Tuning a minibinder against an archaeal DUF5615 protein

A phenylalanine on a helix of the target, an archaeal DUF5615 domain-containing protein, offered a nonpolar patch amid many charged side chains. A 78-residue minibinder was built across this patch and a nearby strand. All structures and binding effects described here were predicted by computation, and none is an experimental finding.

Target sequence: MHFKLDENIPLRLERFLKTMNYSVSTVFSENISGINDTDLLSLCTKEDFILVTLDKDFVNLSSVQAHAGIIILRLRSQGIRAVIDAFERIVEKIPLQRAKNHVVIVEEHSIKIRR

Starting binder sequence: GPEDFDIDLDDGELTEEELAALAKAMKKNRKRLYYYRRLRAFLENDGMSEEEIDEETEKVMKAFMAAEEAEEKKEAEQ

Predicted complex (target, then binder):
Amino acid sequence: MHFKLDENIPLRLERFLKTMNYSVSTVFSENISGINDTDLLSLCTKEDFILVTLDKDFVNLSSVQAHAGIIILRLRSQGIRAVIDAFERIVEKIPLQRAKNHVVIVEEHSIKIRR
Amino acid sequence: GPEDFDIDLDDGELTEEELAALAKAMKKNRKRLYYYRRLRAFLENDGMSEEEIDEETEKVMKAFMAAEEAEEKKEAEQ
């Protein structure tokens, strides 16, 4: 199970996930920053990667395009602390395996898991 | 508590065996996260730089998780 972090995800989240022994990479380290949403999701789907993003437009994209899993951090604040806190809530509240082939929408006070 | 946390699962067809495995995984994840938070707080109070804290946290967490998995393997073999 591998997580791909979108370009707007703070690098500190990558470090947190690696520290917790998750497989993770970013679009920065692969020099694909600026890739459009359709191509990013296609790349993730092909490689069986779970995409992690701040962009709520992936909710709509997930209904019309195949994916291997998407975690959408739909937060009031997109600062580093808020993003880390959101992902810690996922780790505390659900098994991360539930994100495979699902859309996980994370807010300050809720987690929704959909097909 | 002053604020409730909602979890809404659109997928409800898990067997009892699958639910038990998920509960075990969740307990393990919570223990790792608790230790991670405590370790970082300790290192921050020790006056280390952010990079030193990150490096030491990674080292200690790796050792903690390796010890956890070694113990689980021994239990599975009994």

The binder's short strand paired with the target's backbone from H109 to I113. Its first helix ran past target P95, E92 and the phenylalanine, F16, while its second faced target R12, R15, T19 and M20. Each variant was made from the running best, initially this starting design. Mutations always refer to the binder.

The F5Y variant was set against the running best, and its predicted binding was indistinguishable. In the loop before the binder's strand, tyrosine kept the phenylalanine's contacts with target R89, K93 and H109 to I111. Its hydroxyl added a hydrogen bond to R89, to no evident benefit.

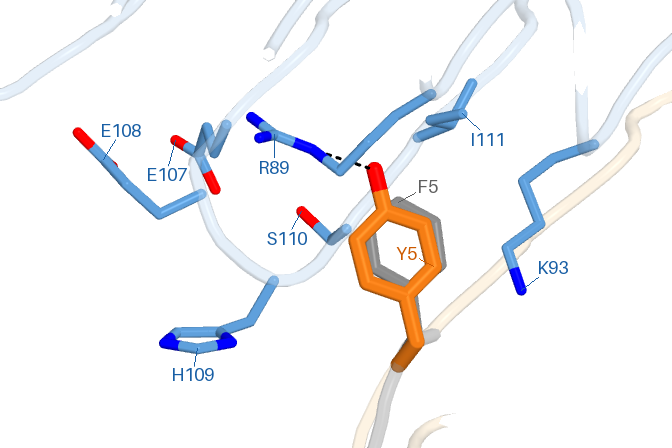
F5Y near target R89, K93 and H109, with the old side chain gray, the new one orange and target residues blue. Only one of the repeated predictions is pictured each time, with dashes for its possible hydrogen bonds; the text counts only contacts that most of the models share.

After E3K, F5G and L9R, the binder was predicted to hold on about as tightly as the running best. Binder K3 only grazed target H109, G5 gave up the ring's contacts, and R9 lost the leucine's contacts with target R98 and I113. Backbone hydrogen bonds to target H109 and I113 also went. The contacts did not explain why so much loss was tolerated.

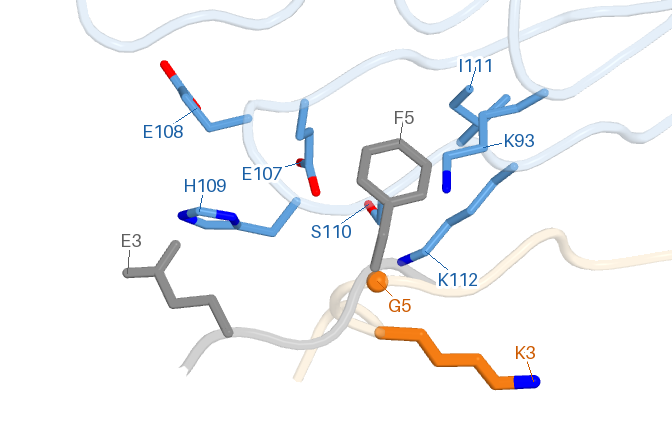
F5G and E3K near target K93, H109 and I111.

Next to the running best, the F5W variant was predicted to bind equally well. The larger ring met the same target residues as phenylalanine, so extra aromatic surface apparently had little to offer here.

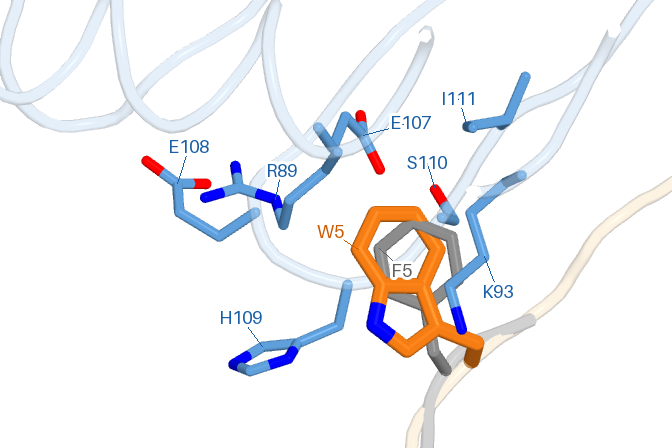
F5W near target R89, K93 and H109.

The L22N variant was predicted to bind more tightly than the running best. In the first helix, asparagine lay against target P95 as leucine had, while binder D11 lost a hydrogen bond to target H102. A small amide might suit a partly exposed position, but the contacts gave no clear reason for the gain. L22N was carried forward.

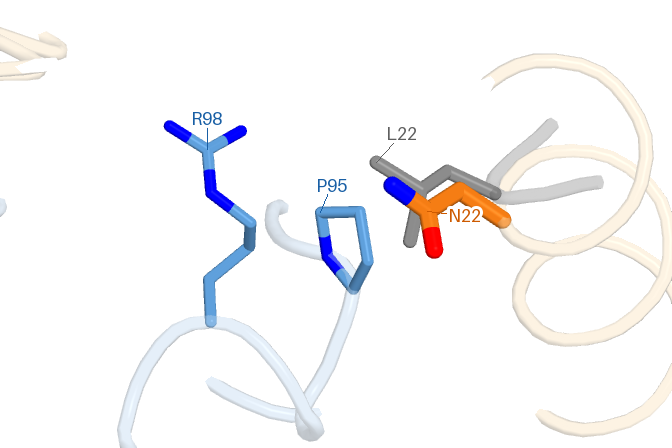
L22N beside target P95 and R98.

With R32H, Y36I and E51D, predicted affinity was diminished. Binder H32 settled against target M20, which arginine had only brushed. Binder I36 kept target T19 and M20 but lost the tyrosine's contact with F16, and the shorter D51 no longer formed a salt bridge with target R15. Losing the aromatic contact was a plausible cause, though no variant isolated it.

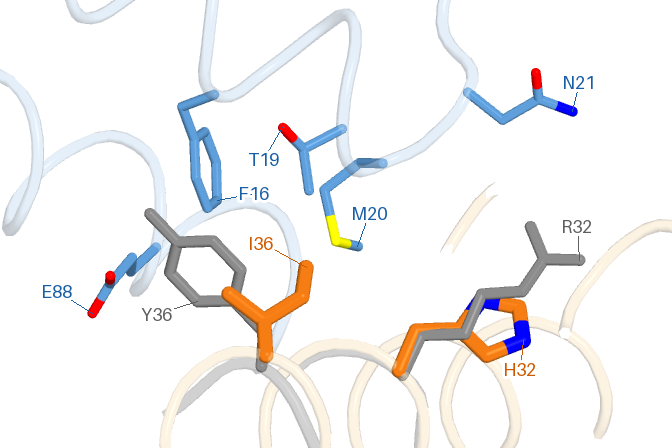
Y36I and R32H near target F16, T19 and M20.

L33I was introduced in the first helix, and the predicted outcome was a decline in binding. Isoleucine kept the leucine's contacts with target F16, E88 and E92 and added M20 and V91, while binder N29 and M61 also gained contacts. These additions did not explain the decline. Isoleucine branches close to the backbone and may have suited this helix less well.

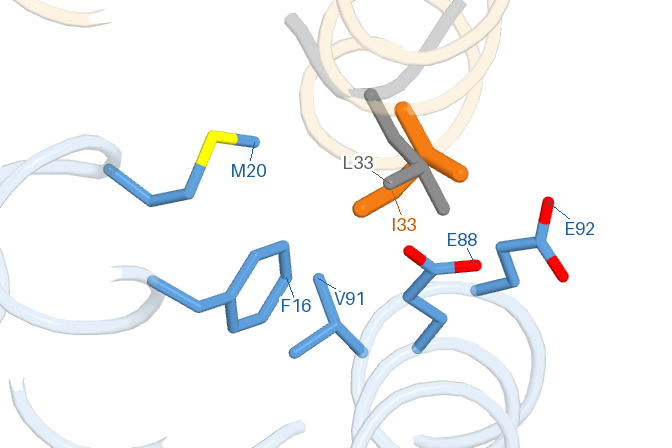
L33I among target F16, M20, E88, V91 and E92.

Set against the running best, the E58D variant was indistinguishable in predicted binding. The shorter acid in the second helix kept the salt bridge with target R15 and hydrogen-bonded to T19, where glutamate had simply rested. Binder N29 gained a hydrogen bond to target Y22, and binder E51 lost its bridge to R15.

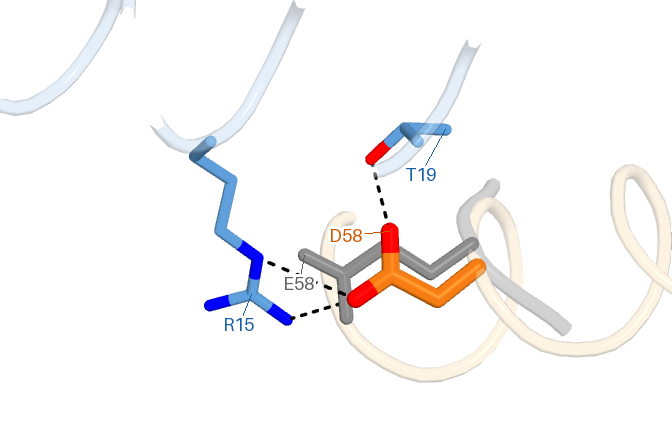
E58D beside target R15 and T19.

After E51Q, the binder was expected to hold the target about as tightly as before. The neutral amide gave up the salt bridge with target R15. Binder D54 and E58 also paired with that arginine, which probably made E51 dispensable.

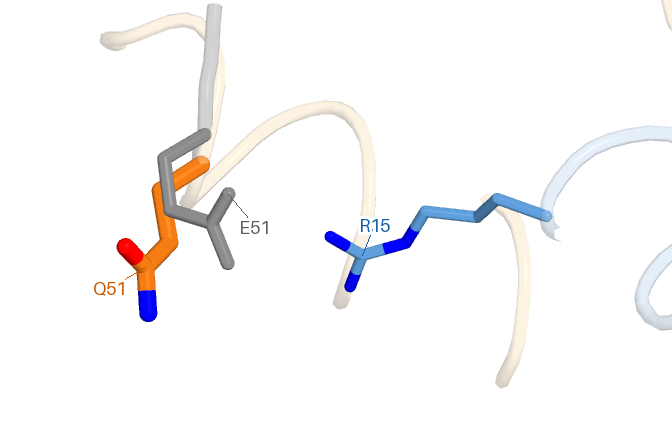
E51Q near target R15.

Next to the running best, the M65I variant bound equally well in the prediction. Isoleucine, late in the second helix, covered target M20 and N21 as methionine had. New hydrogen bonds from binder N29 to target Y22 and binder E69 to target N21 brought no detectable advantage.

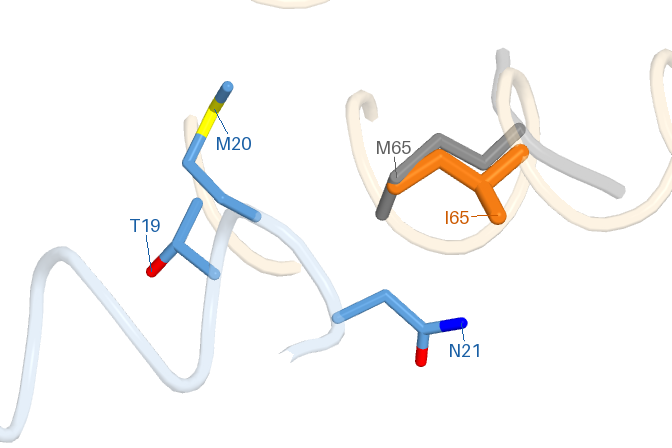
M65I beside target M20 and N21.

The variant carrying D6K, M26L and E58A was predicted to bind about as tightly as the running best. Binder K6 lost contact with target S110 but kept the strand pairing, which uses backbone atoms. Binder L26 matched methionine against target K93 to P95, and N29 gained a hydrogen bond to the target V91 backbone. Binder A58 and E51 both lacked bridges to target R15, suggesting that the remaining one from D54 could suffice.

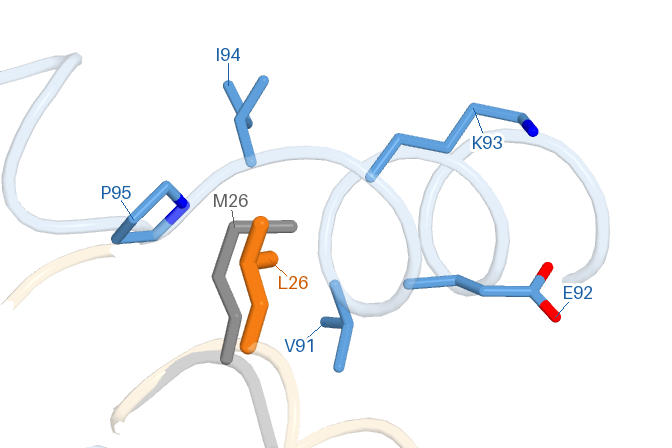
M26L beside target K93, I94 and P95.

With D10N, R40G and T57G, predicted affinity was greatly diminished. Binder N10, just past the strand, lost the aspartate's backbone hydrogen bond with target I113. Binder G40 removed a positive charge near target R12, which should in itself have helped, and G57 skimmed target T19 as threonine had. Flexible glycines may have destabilized both helices, but that cost could not be separated from the loss of pairing.

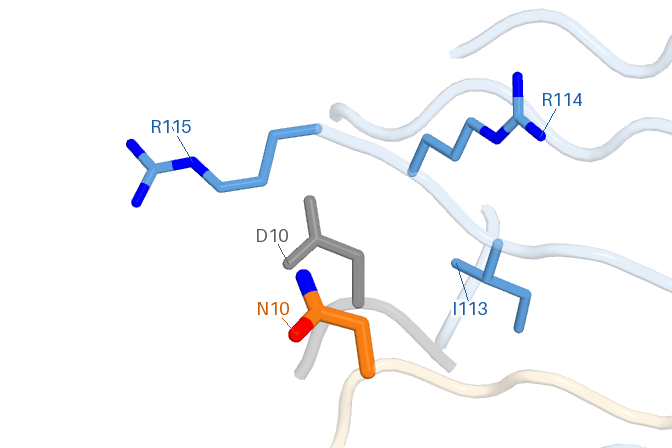
D10N near target I113, R114 and R115.

D11N was introduced in the loop after the strand, and the predicted outcome was no change. A salt bridge with target R98 became a hydrogen bond, and binder L9 gained contact with target I94. A neutral polar group seemed adequate here.

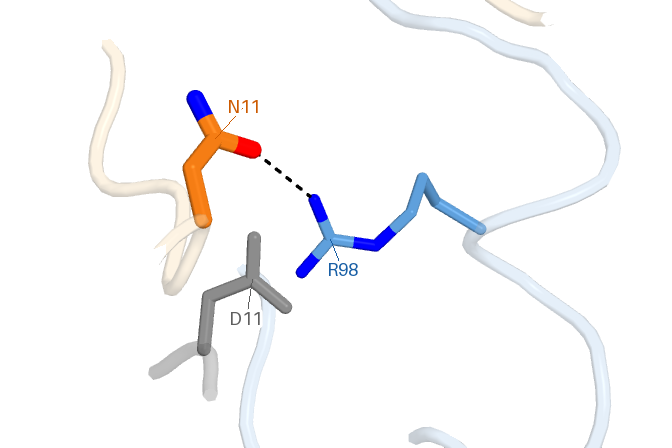
D11N near target R98, with the old binder laid onto the new pose.

The variant with P2S, M26L and N29Q was set against the running best, and its predicted binding was superior. Binder position 2 stayed clear of the target, and L26 kept target K93 and I94 while losing P95. Where asparagine had only rested against target V91, the longer Q29 hydrogen-bonded to the backbone of V91, I94 and L96 and also lay against P95. Binder N22 and Y34 gained hydrogen bonds to target Q97 and E92, respectively, and binder L33 reached V91. An amide satisfying exposed backbone groups was the likeliest source of the gain, though N29Q was never tested alone. All three mutations were carried forward.

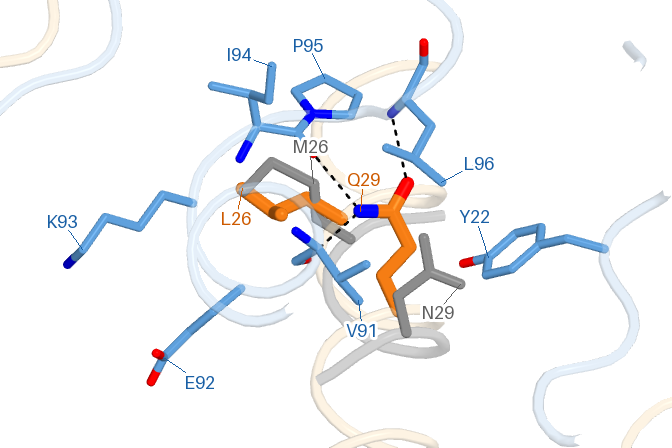
N29Q and M26L near target V91, I94, P95 and L96.

After E3A, A25T and R30Q, the binder was predicted to hold on about as tightly as the new running best. Binder position 3 remained free of the target. In the first helix, T25 leaned more fully on target P95 and Q97 than alanine had and hydrogen-bonded to Q97. Binder Q30 preserved the arginine's hydrogen bond to the target E92 backbone, a role that needs a donor but no charge.

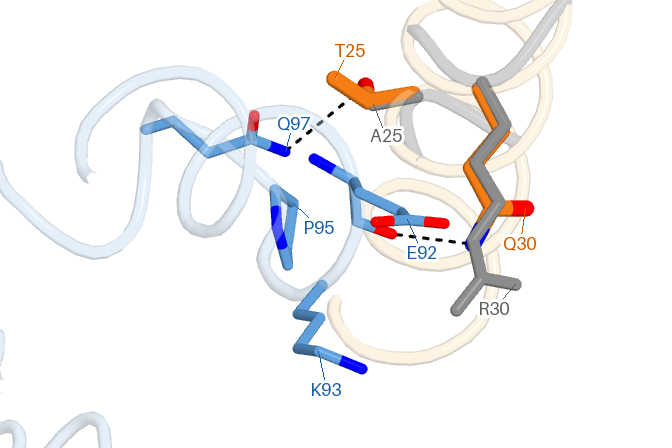
R30Q and A25T near target E92, P95 and Q97.

Next to the running best, the variant with D6K, R30Q and L33I was predicted to bind equally well. Binder K6 and Q30 again preserved the hydrogen bonds to the target's backbone, while I33 traded target V91 for M20. The earlier penalty for L33I therefore seemed to depend on context, either the accompanying mutations or the changed running best.

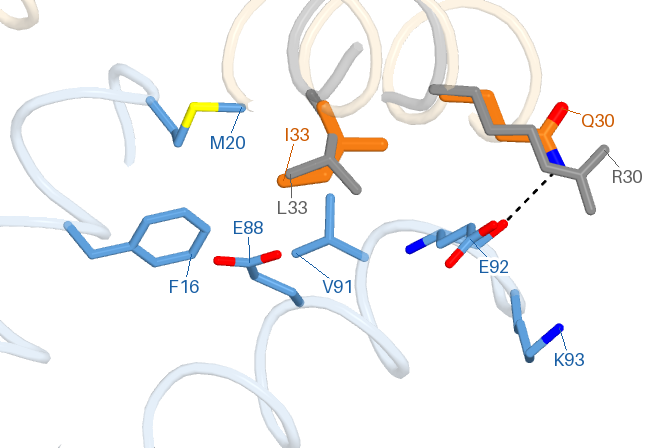
L33I and R30Q near target F16, M20, V91 and E92.

The M61K variant was predicted to bind far less tightly than the running best. Methionine in the second helix had rested on target T19, whereas lysine made no lasting contact. The first helix was also affected: binder L33 lost target F16 and Y34 lost target E92, although R32, L39 and R40 found new contacts. A charge at this nonpolar position probably disturbed how both helices sat on the target.

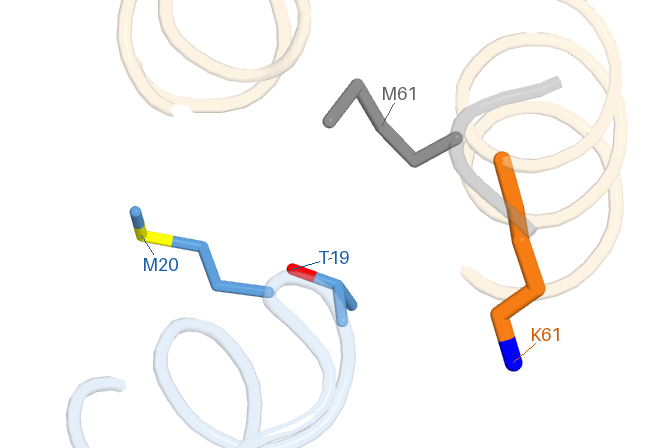
M61K near target T19 and M20.

With D54P, predicted affinity was diminished. Proline still touched target R15 but could not form the aspartate's salt bridges with R12 and R15, and binder E51 lost its bridge too. Proline also lacks the backbone hydrogen that a helix needs, so lost charge and helix distortion may both have contributed.

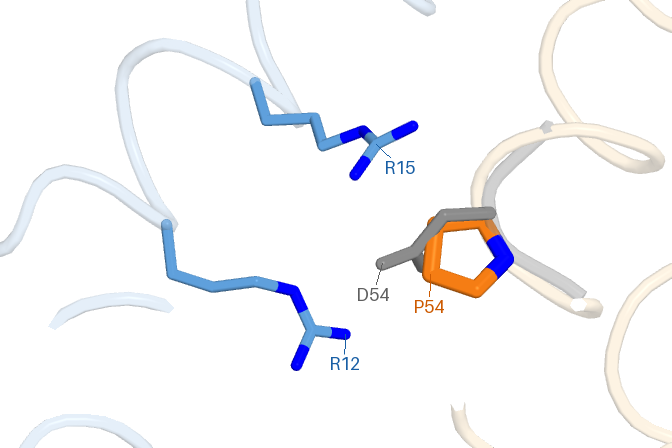
D54P beside target R12 and R15.

S2Y, A21T and N22L were introduced together, and the predicted outcome was no change. Binder Y2, like serine, made no lasting target contact, and T21 lost the alanine's faint contact with target Q97. The restored L22 kept target P95 but lacked the hydrogen bond to Q97. The earlier advantage of asparagine was thus not evident in this setting.

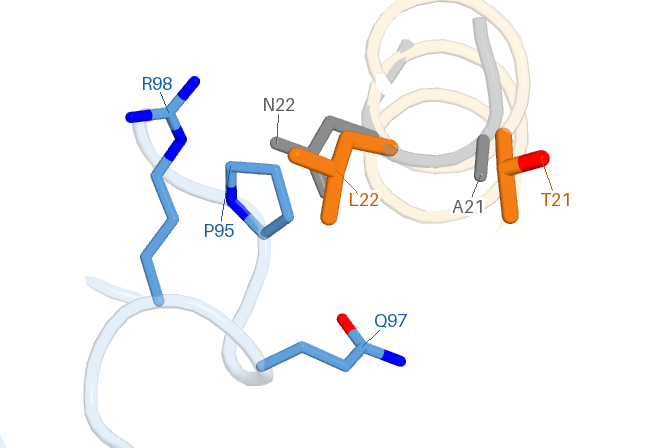
N22L and A21T near target P95, Q97 and R98.

The best design overall carried P2S, L22N, M26L and N29Q. It was predicted to bind far better than the starting design, and its interface was modelled with confidence.

Final binder sequence: GSEDFDIDLDDGELTEEELAANAKALKKQRKRLYYYRRLRAFLENDGMSEEEIDEETEKVMKAFMAAEEAEEKKEAEQ

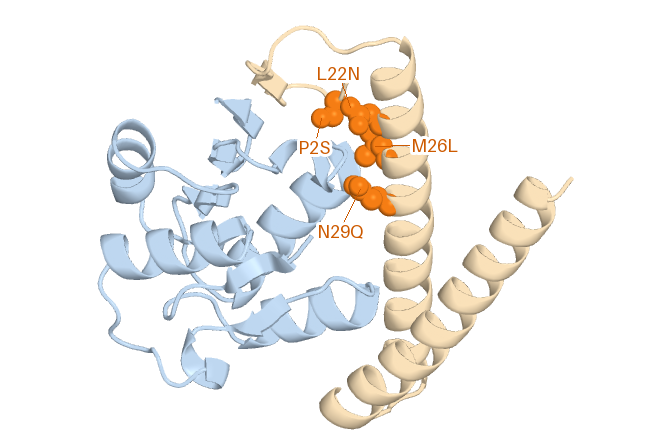
The final complex, with the target pale blue, the binder pale orange and side chains that differ from the start as orange spheres.

The predictions favored a binder whose helices met target F16, T19 and M20 with nonpolar surface: methionine at binder position 61, leucine at 33 and probably an aromatic ring at 36. They favored an acid at 54 facing target R12 and R15, while the acids at 51 and 58 were replaceable. Along target V91 to Q97, they favored glutamine at 29 to reach the backbone, accompanied by leucine at 26 and, less certainly, asparagine at 22. Position 30 accepted either arginine or glutamine as a donor to target E92. The strand pairing with target H109 to I113 tolerated varied side chains at binder positions 5 and 6. The changes to avoid, on these predictions, were lysine at 61, proline at 54, isoleucine at 33 on its own, and the combination of D10N with glycines at helical positions 40 and 57.